# Redesigning a minibinder against MutT

The target is DNA mismatch repair protein MutT from Candidatus Woesearchaeota.

Target sequence: MKYDNPIPTVDLVIEYEDGIVIIERAGTPKGYALPGGHVDYGESTETAAIREAKEETNLDVSNLKLIGVFSDPLRDSRGHRMSIAYSAKGMGELKRGSDAKTVQVYSLDQIPKLAFDHDDILMRYKQNENH

Starting binder: DEETYEVKEENYPDMMVFRIKVRRIENGEEEEYENIFVLVREGGDWMWVKAEEVDRVIREYLASQ

Folding the sequences together gives this model.
């Protein structure tokens, strides 16, 4: 029996102070990404999203809206990770988490190229905002 | 060696099913199998279903529709 089922993760498009919260990876090579992380067993994906937002950005998030589930097996070179992606409203004082080099707010049209498939997540977020 | 994937989504009001076909060629031998990833809505939130429970959860959901 094969047990290589995909691992669930969440990623967030956090709306904060007229922009989107983007983290910069601490390692080399440098790169930018949406805040996110693994879903713990037994927690909902919404609970995971709220927890990861707090851990990575120190923000409290609300108004979660599902952007989609991003399931391309090749989206993450480390192995198959499913992304349950949310948009959300962030409140509080933005502070980087311990694993990030920086955290910054970008206007939607100035976001740098993102790691993984996060540009696809952002593109779908933009489509939803135009409706 | 090589490995290719194909994903099919099946969406229901309170369940999302992702069927991931994996085709793997290793040492000239081809094998094919399917992984299944399932989310179910419980109390308004989406929950990940354990791999060993996905077949049962799908069967029970569809029987209840």
């Amino acid at each position: 029996m094969k047990y290589d089922n995909p691992i669930p993760t969440v990623d967030l498009v956090i709306e904060y102070e007229d922009g989107i919260v983007i983290i910069e990876r601490a390692g080399t090579p440098k790169g930018y990404a949406l805040p996110g992380g693994h879903v713990d067993y037994g927690e909902s994906t919404e609970t995971a999203a709220i927890r990861e937002a707090k851990e990575e950005t120190n923000l409290d998030v609300s108004n979660l809206k599902l952007i989609g589930v991003f399931s391309d097996p090749l989206r993450d070179s480390r192995g198959h990770r499913m992304s349950i992606a949310y948009s959300a409203k962030g409140m509080g004082e933005l502070k980087r988490g311990s694993d990030a080099k920086t955290v910054q707010v970008y206007s939607l049209d100035q976001i740098p190229k993102l790691a993984f498939d996060h540009d696809d997540i952002l593109m779908r977020y933009k489509q939803n905002e135009n409706h | 060696d090589e490995e290719t994937y194909e994903v099919k989504e099946e969406n229901y009001p309170d369940m999302m099913v992702f069927r991931i076909k994996v085709r793997r060629i290793e040492n000239g031998e081809e094998e094919e199998y399917e992984n299944i990833f399932v989310l179910v809505r419980e109390g308004g939130d989406w929950m990940w279903v354990k791999a060993e429970e996905v077949d049962r959860v799908i069967r029970e959901y569809l029987a209840s529709q």

Every structure and effect on binding described here comes from a computer prediction, not a laboratory test.

## 1. F37N

For the F37N variant, the predicted interface is weaker. The binder's Phe37, on strand 3, sits against the target's Pro6, Pro8 and Met82. Asparagine loses Pro8, and its small polar amide is probably a poor match for this nonpolar patch. The starting design remains the current lead.

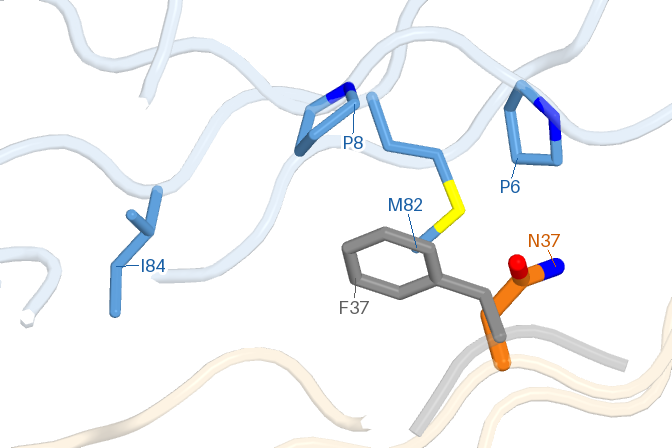
F37N near target Pro6, Pro8, Met82 and Ile84, with the old side chain gray, the new one orange and target residues blue. Only one of the repeated predictions is pictured each time, with dashes for its possible hydrogen bonds; the text goes by what most predictions agree on, which may be fewer bonds.

## 2. W46K

Note: W46K is expected to weaken the complex severely. The binder's Trp46, on strand 4, makes backbone hydrogen bonds to target Thr45 and Glu46. With lysine, the binder cannot be placed reliably. Lysine has the same backbone groups, so the indole may be needed to hold the strand in position.

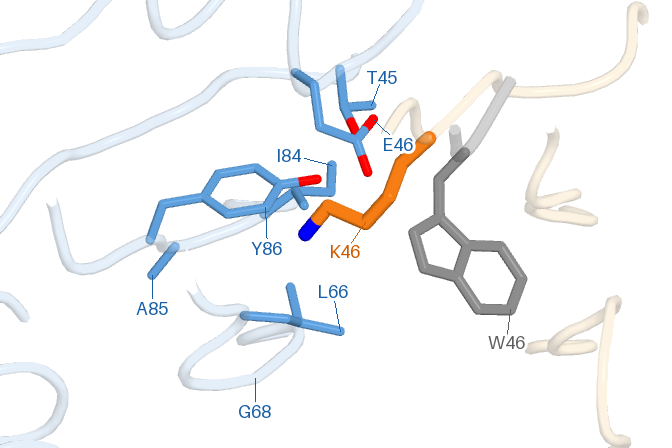
W46K laid onto the earlier design's pose, near target Thr45, Glu46 and Ile84.

## 3. Y5S/R24Q/L39M/W48S

Think of Y5S/R24Q/L39M/W48S as a large downgrade to predicted binding. In the current lead, Tyr5 covers target Pro73 and Leu74, while Trp48 meets target Pro8 and Tyr41. Binder Leu39 only grazes the target, and Arg24 has no consistent partner. The variant has no dependable docking position. Losing two aromatic rings is a plausible cause, though no change is isolated.

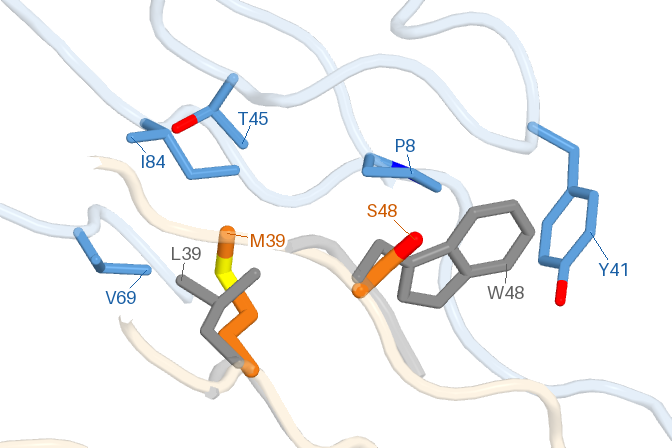
W48S and L39M laid onto the earlier design's pose, near target Pro8, Tyr41, Val69 and Ile84.

## 4. E9N/I20H/N35T/F37N

For the E9N/I20H/N35T/F37N variant, modelled binding is far worse, and the placement is too uncertain to read new contacts. In the current lead, Ile20 touches target His80, Asn35 hydrogen-bonds to the backbone of target Asp4, and Glu9 skims target Val69. F37N is already unfavorable alone, and the additional damage cannot be divided among the other three.

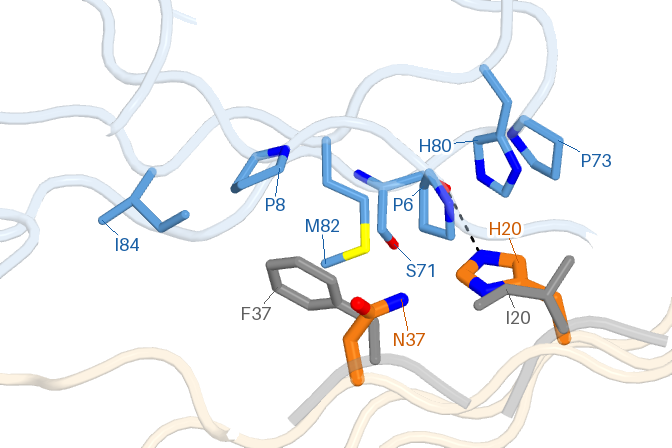
F37N and I20H with target Pro6, Pro8, His80 and Met82.

## 5. Y5W/F18L/Y33F/K50H

Note: Y5W/F18L/Y33F/K50H is expected to weaken the complex greatly. Binder Trp5 trades target Leu74 for Asp72, Leu18 keeps target Val69 but loses Met82, and Phe33 leaves target Lys2. Binder His50 still meets target Tyr41. Poorer coverage of the hydrophobic side chains may explain the drop, but the four effects are entangled.

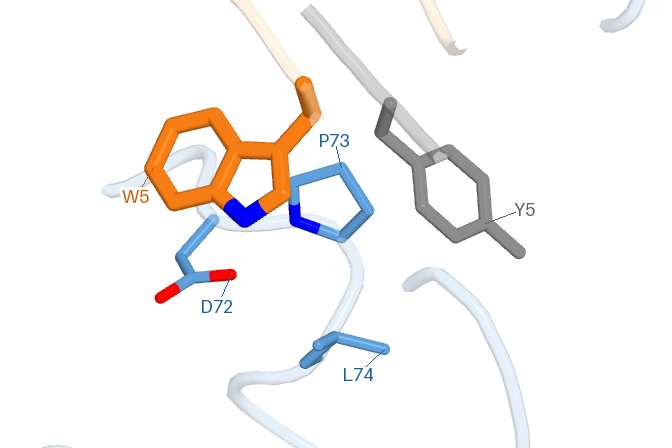
Y5W beside target Asp72, Pro73 and Leu74.

## 6. N35G

Think of N35G as an upgrade to predicted binding. Position 35, on binder strand 3, gives up its hydrogen bond to the backbone of target Asp4 and only brushes Tyr3 and Asn5. Elsewhere in the binder, Ile20 gains target Tyr3, Phe37 gains target Ile84, and Arg24 bonds to the backbone of target Met1, although Ala51 loses target Asn5.

Removing the side chain may let the target's N-terminal segment settle more comfortably, which could be worth more than a hydrogen bond. This becomes the current lead.

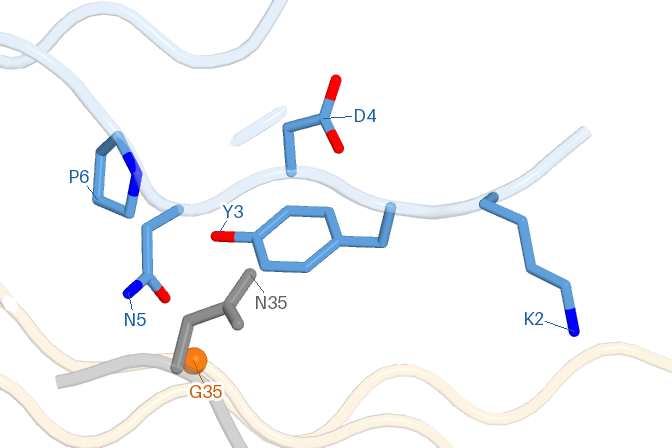
N35G alongside target Lys2 through Pro6.

## 7. V7E

For the V7E variant, the interface is predicted to bind worse. Val7, on binder strand 1, rests against target Pro73, whereas glutamate hydrogen-bonds to target Ser71. Binder Tyr5 also loses target Leu74. The new bond probably does not repay the lost nonpolar contact and the cost of drawing a carboxylate out of water.

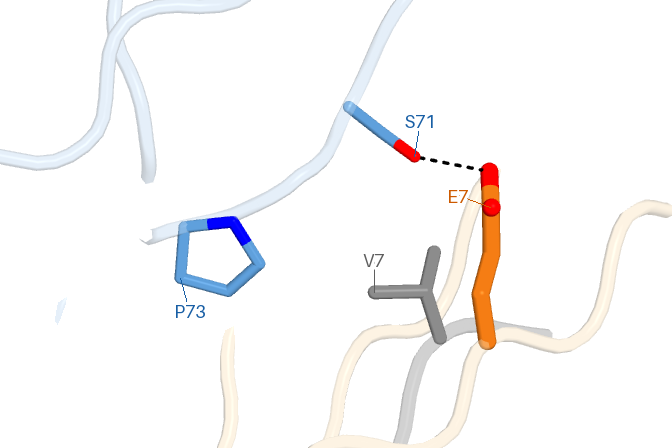
V7E with target Ser71 and Pro73.

## 8. E3V/D45K/V54A/S64A

Note: E3V/D45K/V54A/S64A is expected to strengthen the complex. Asp45, on binder strand 4, hydrogen-bonds to target Ser44 but puts a negative charge beside target Glu46. Lysine loses the bond, still touches both residues and removes the repulsion. Binder positions 3, 54 and 64 have no persistent contacts in this comparison, so charge relief is the likeliest explanation, though D45K is not tested alone. All four changes enter the current lead.

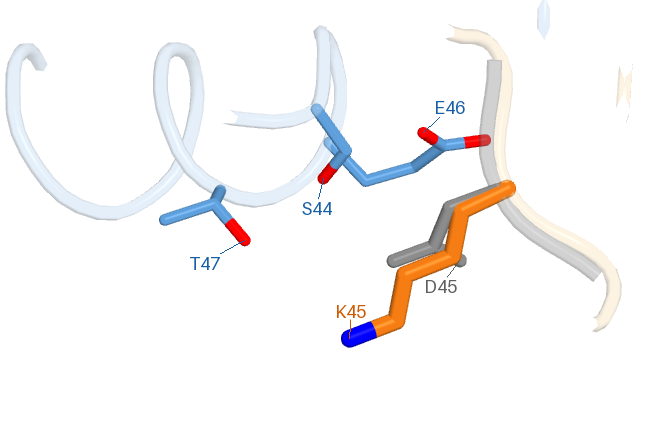
D45K near target Ser44, Glu46 and Thr47.

## 9. V7N/I20L/F37E/A51V

Think of V7N/I20L/F37E/A51V as a major downgrade to modelled binding. Binder Asn7 loses target Pro73, Leu20 loses target Tyr3 and His80, and Glu37 loses target Ile7, Pro8 and Ile84. New contacts with target Tyr3, including one from binder Val51, do not compensate. A charge in the nonpolar patch around position 37 is a likely contributor.

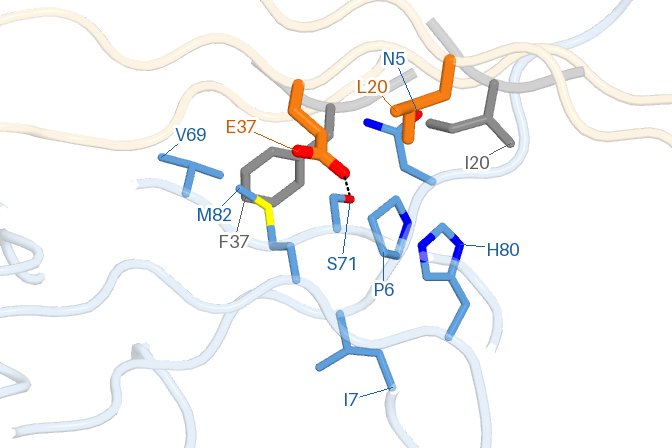
F37E and I20L with target Pro6, Ile7, His80 and Met82.

## 10. V7Y

For the V7Y variant, computed binding is worse. The binder's new tyrosine gives up target Pro73 and scarcely reaches Ser71. As with glutamate and asparagine here, the proline contact disappears, suggesting that compact, nonpolar valine fits this spot better.

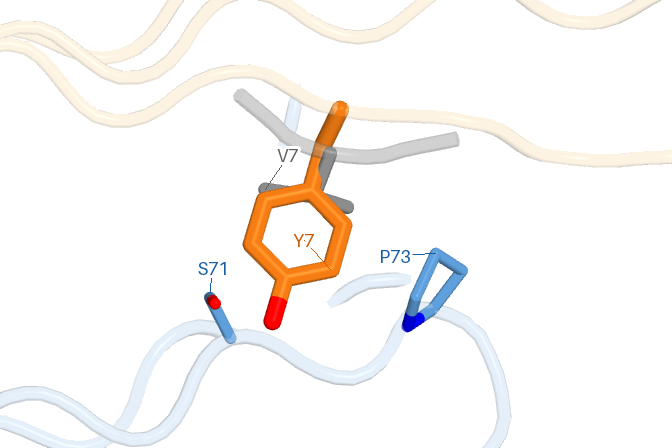
V7Y with target Ser71 and Pro73.

## 11. K8E

Note: K8E is expected to leave the complex essentially unchanged. Neither side chain at this position on binder strand 1 engages the target, which probably explains why even a charge reversal matters little. The current lead keeps Lys8.

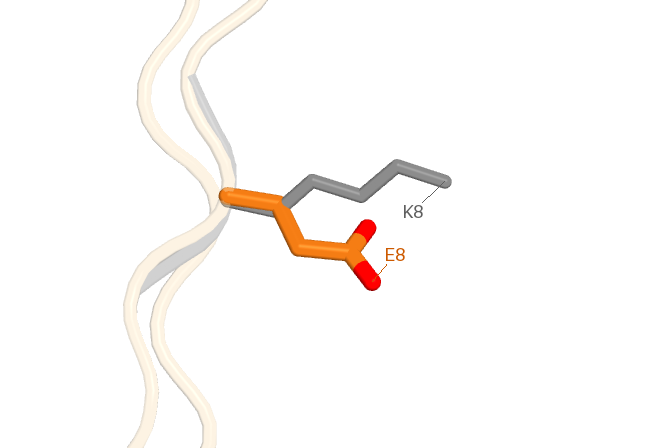
K8E, with no target residue close enough to draw.

## 12. I20V

Think of I20V as a neutral change for predicted binding. Ile20, on binder strand 2, reaches target Tyr3, Pro6 and His80, while the shorter valine keeps only His80. The two lost contacts apparently contribute little. Ile20 stays.

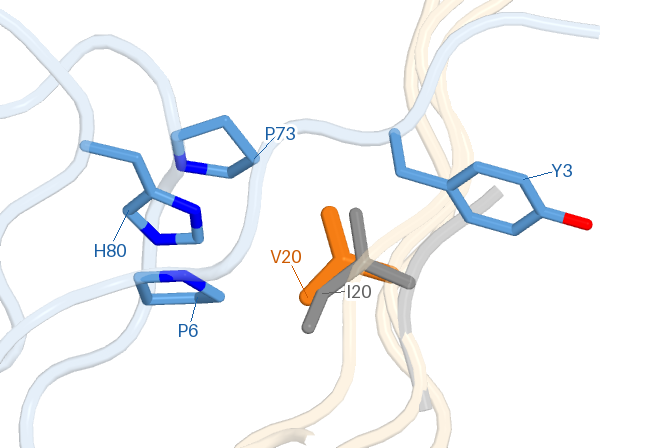
I20V among target Tyr3, Pro6, Pro73 and His80.

## 13. W48Y

For the W48Y variant, the interface is predicted to bind better. Both rings, on binder strand 4, lie against target Pro8, a familiar pairing of an aromatic face with proline. The contacts do not explain the gain. Tyr48 joins the current lead.

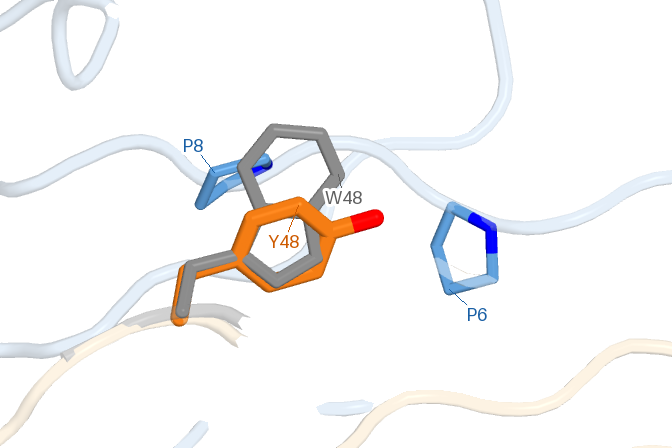
W48Y beside target Pro6 and Pro8.

## 14. L39F

Note: L39F is expected to weaken the complex sharply. Leu39, on binder strand 3, touches target Ile84, and phenylalanine adds Thr45. However, binder Tyr5 loses target Leu74, Phe18 loses target Ser71, and Glu31 loses its salt bridge to target Lys2. The larger ring may act as a wedge that shifts the rest of the sheet.

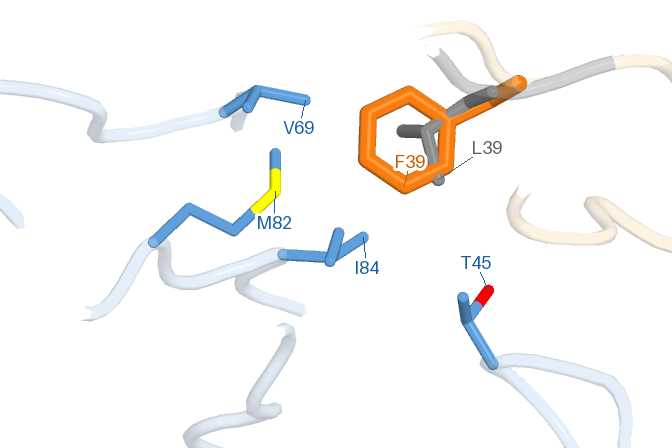
L39F with target Thr45, Val69, Met82 and Ile84.

## 15. F37I

Think of F37I as a steep downgrade to predicted binding. The binder's Ile37 keeps target Pro6 and Met82 but loses Pro8 and Ile84. Being hydrophobic seems insufficient here, since spanning the patch probably takes the reach and flat face of a ring.

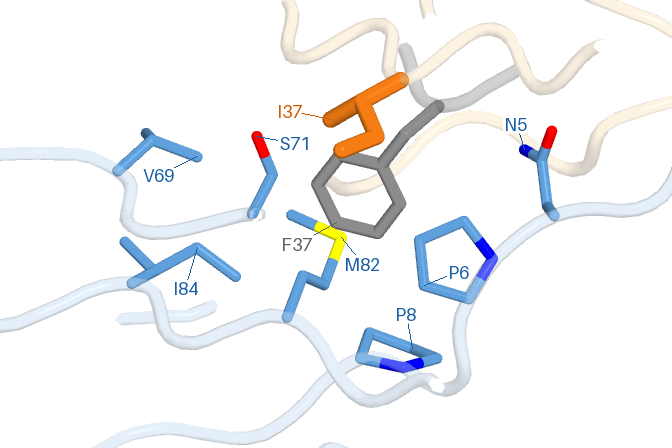
F37I with target Pro6, Pro8, Met82 and Ile84.

## 16. F37Q

For the F37Q variant, the modelled interface is much weaker. The binder's Gln37 gains a hydrogen bond to the backbone of target Pro6, yet loses Pro8 and Ile84. Every replacement tried for Phe37 loses target Pro8, which supports the idea that full coverage of this patch matters.

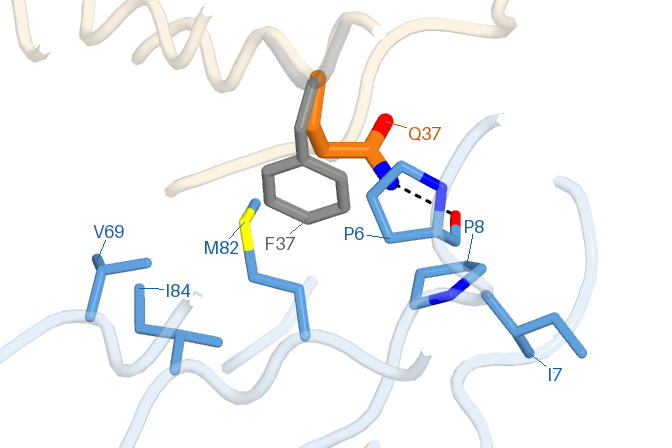
F37Q with target Pro6, Pro8, Met82 and Ile84.

## 17. K45S

Note: K45S is expected to leave the complex about as stable as before. The binder's Ser45 makes only glancing contact with target Ser44 and Glu46, which lysine lies against. This suggests that any benefit at this position in variant 8 comes from removing aspartate more than from adding a positive charge. Lys45 stays.

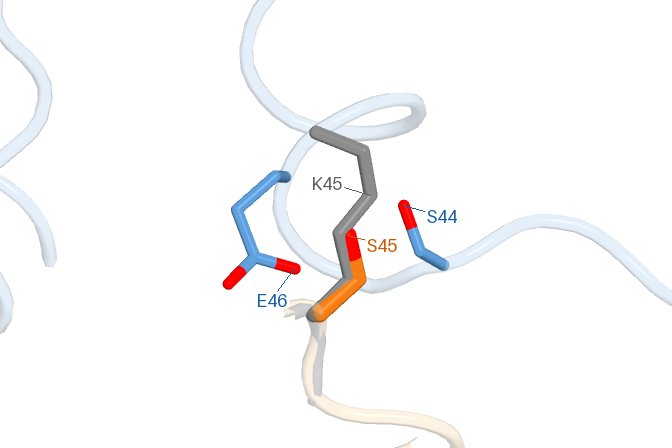
K45S near target Ser44 and Glu46.

## The final design and what the target wants

The best design is variant 13, which carries E3V/N35G/D45K/W48Y/V54A/S64A. It is predicted to bind far better than the start, with a confidently modelled interface.

Final binder: DEVTYEVKEENYPDMMVFRIKVRRIENGEEEEYEGIFVLVREGGKWMYVKAEEADRVIREYLAAQ

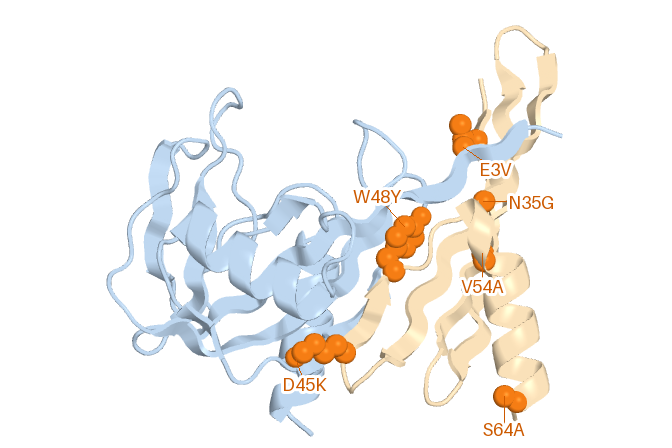
The final complex, with the target pale blue, the binder pale orange and side chains that differ from the start as orange spheres.

The predictions favor a binder sheet that covers the target's prolines and hydrophobic strand residues with closely fitted side chains. Binder position 37 wants phenylalanine, spanning target Pro6, Pro8, Met82 and Ile84. Binder position 46 favors tryptophan over lysine where the backbone pairs with target Thr45, and position 48 prefers tyrosine to tryptophan against target Pro8. Aliphatic binder residues suit two other spots: Val7 against target Pro73, and Leu39 against target Ile84. The binder's Tyr5 and Phe18 also look worth keeping, though they are only changed in combinations.

At the binder's edges, the predictions favor glycine at 35, beside the target's N-terminal segment, and probably a nonacidic residue at 45, near target Glu46. Binder position 8 tolerates a charge reversal, and position 20 accepts valine. What they disfavor is a smaller or polar residue at 37, a bulky ring at 7 or 39, and trading nonpolar contact for a lone hydrogen bond.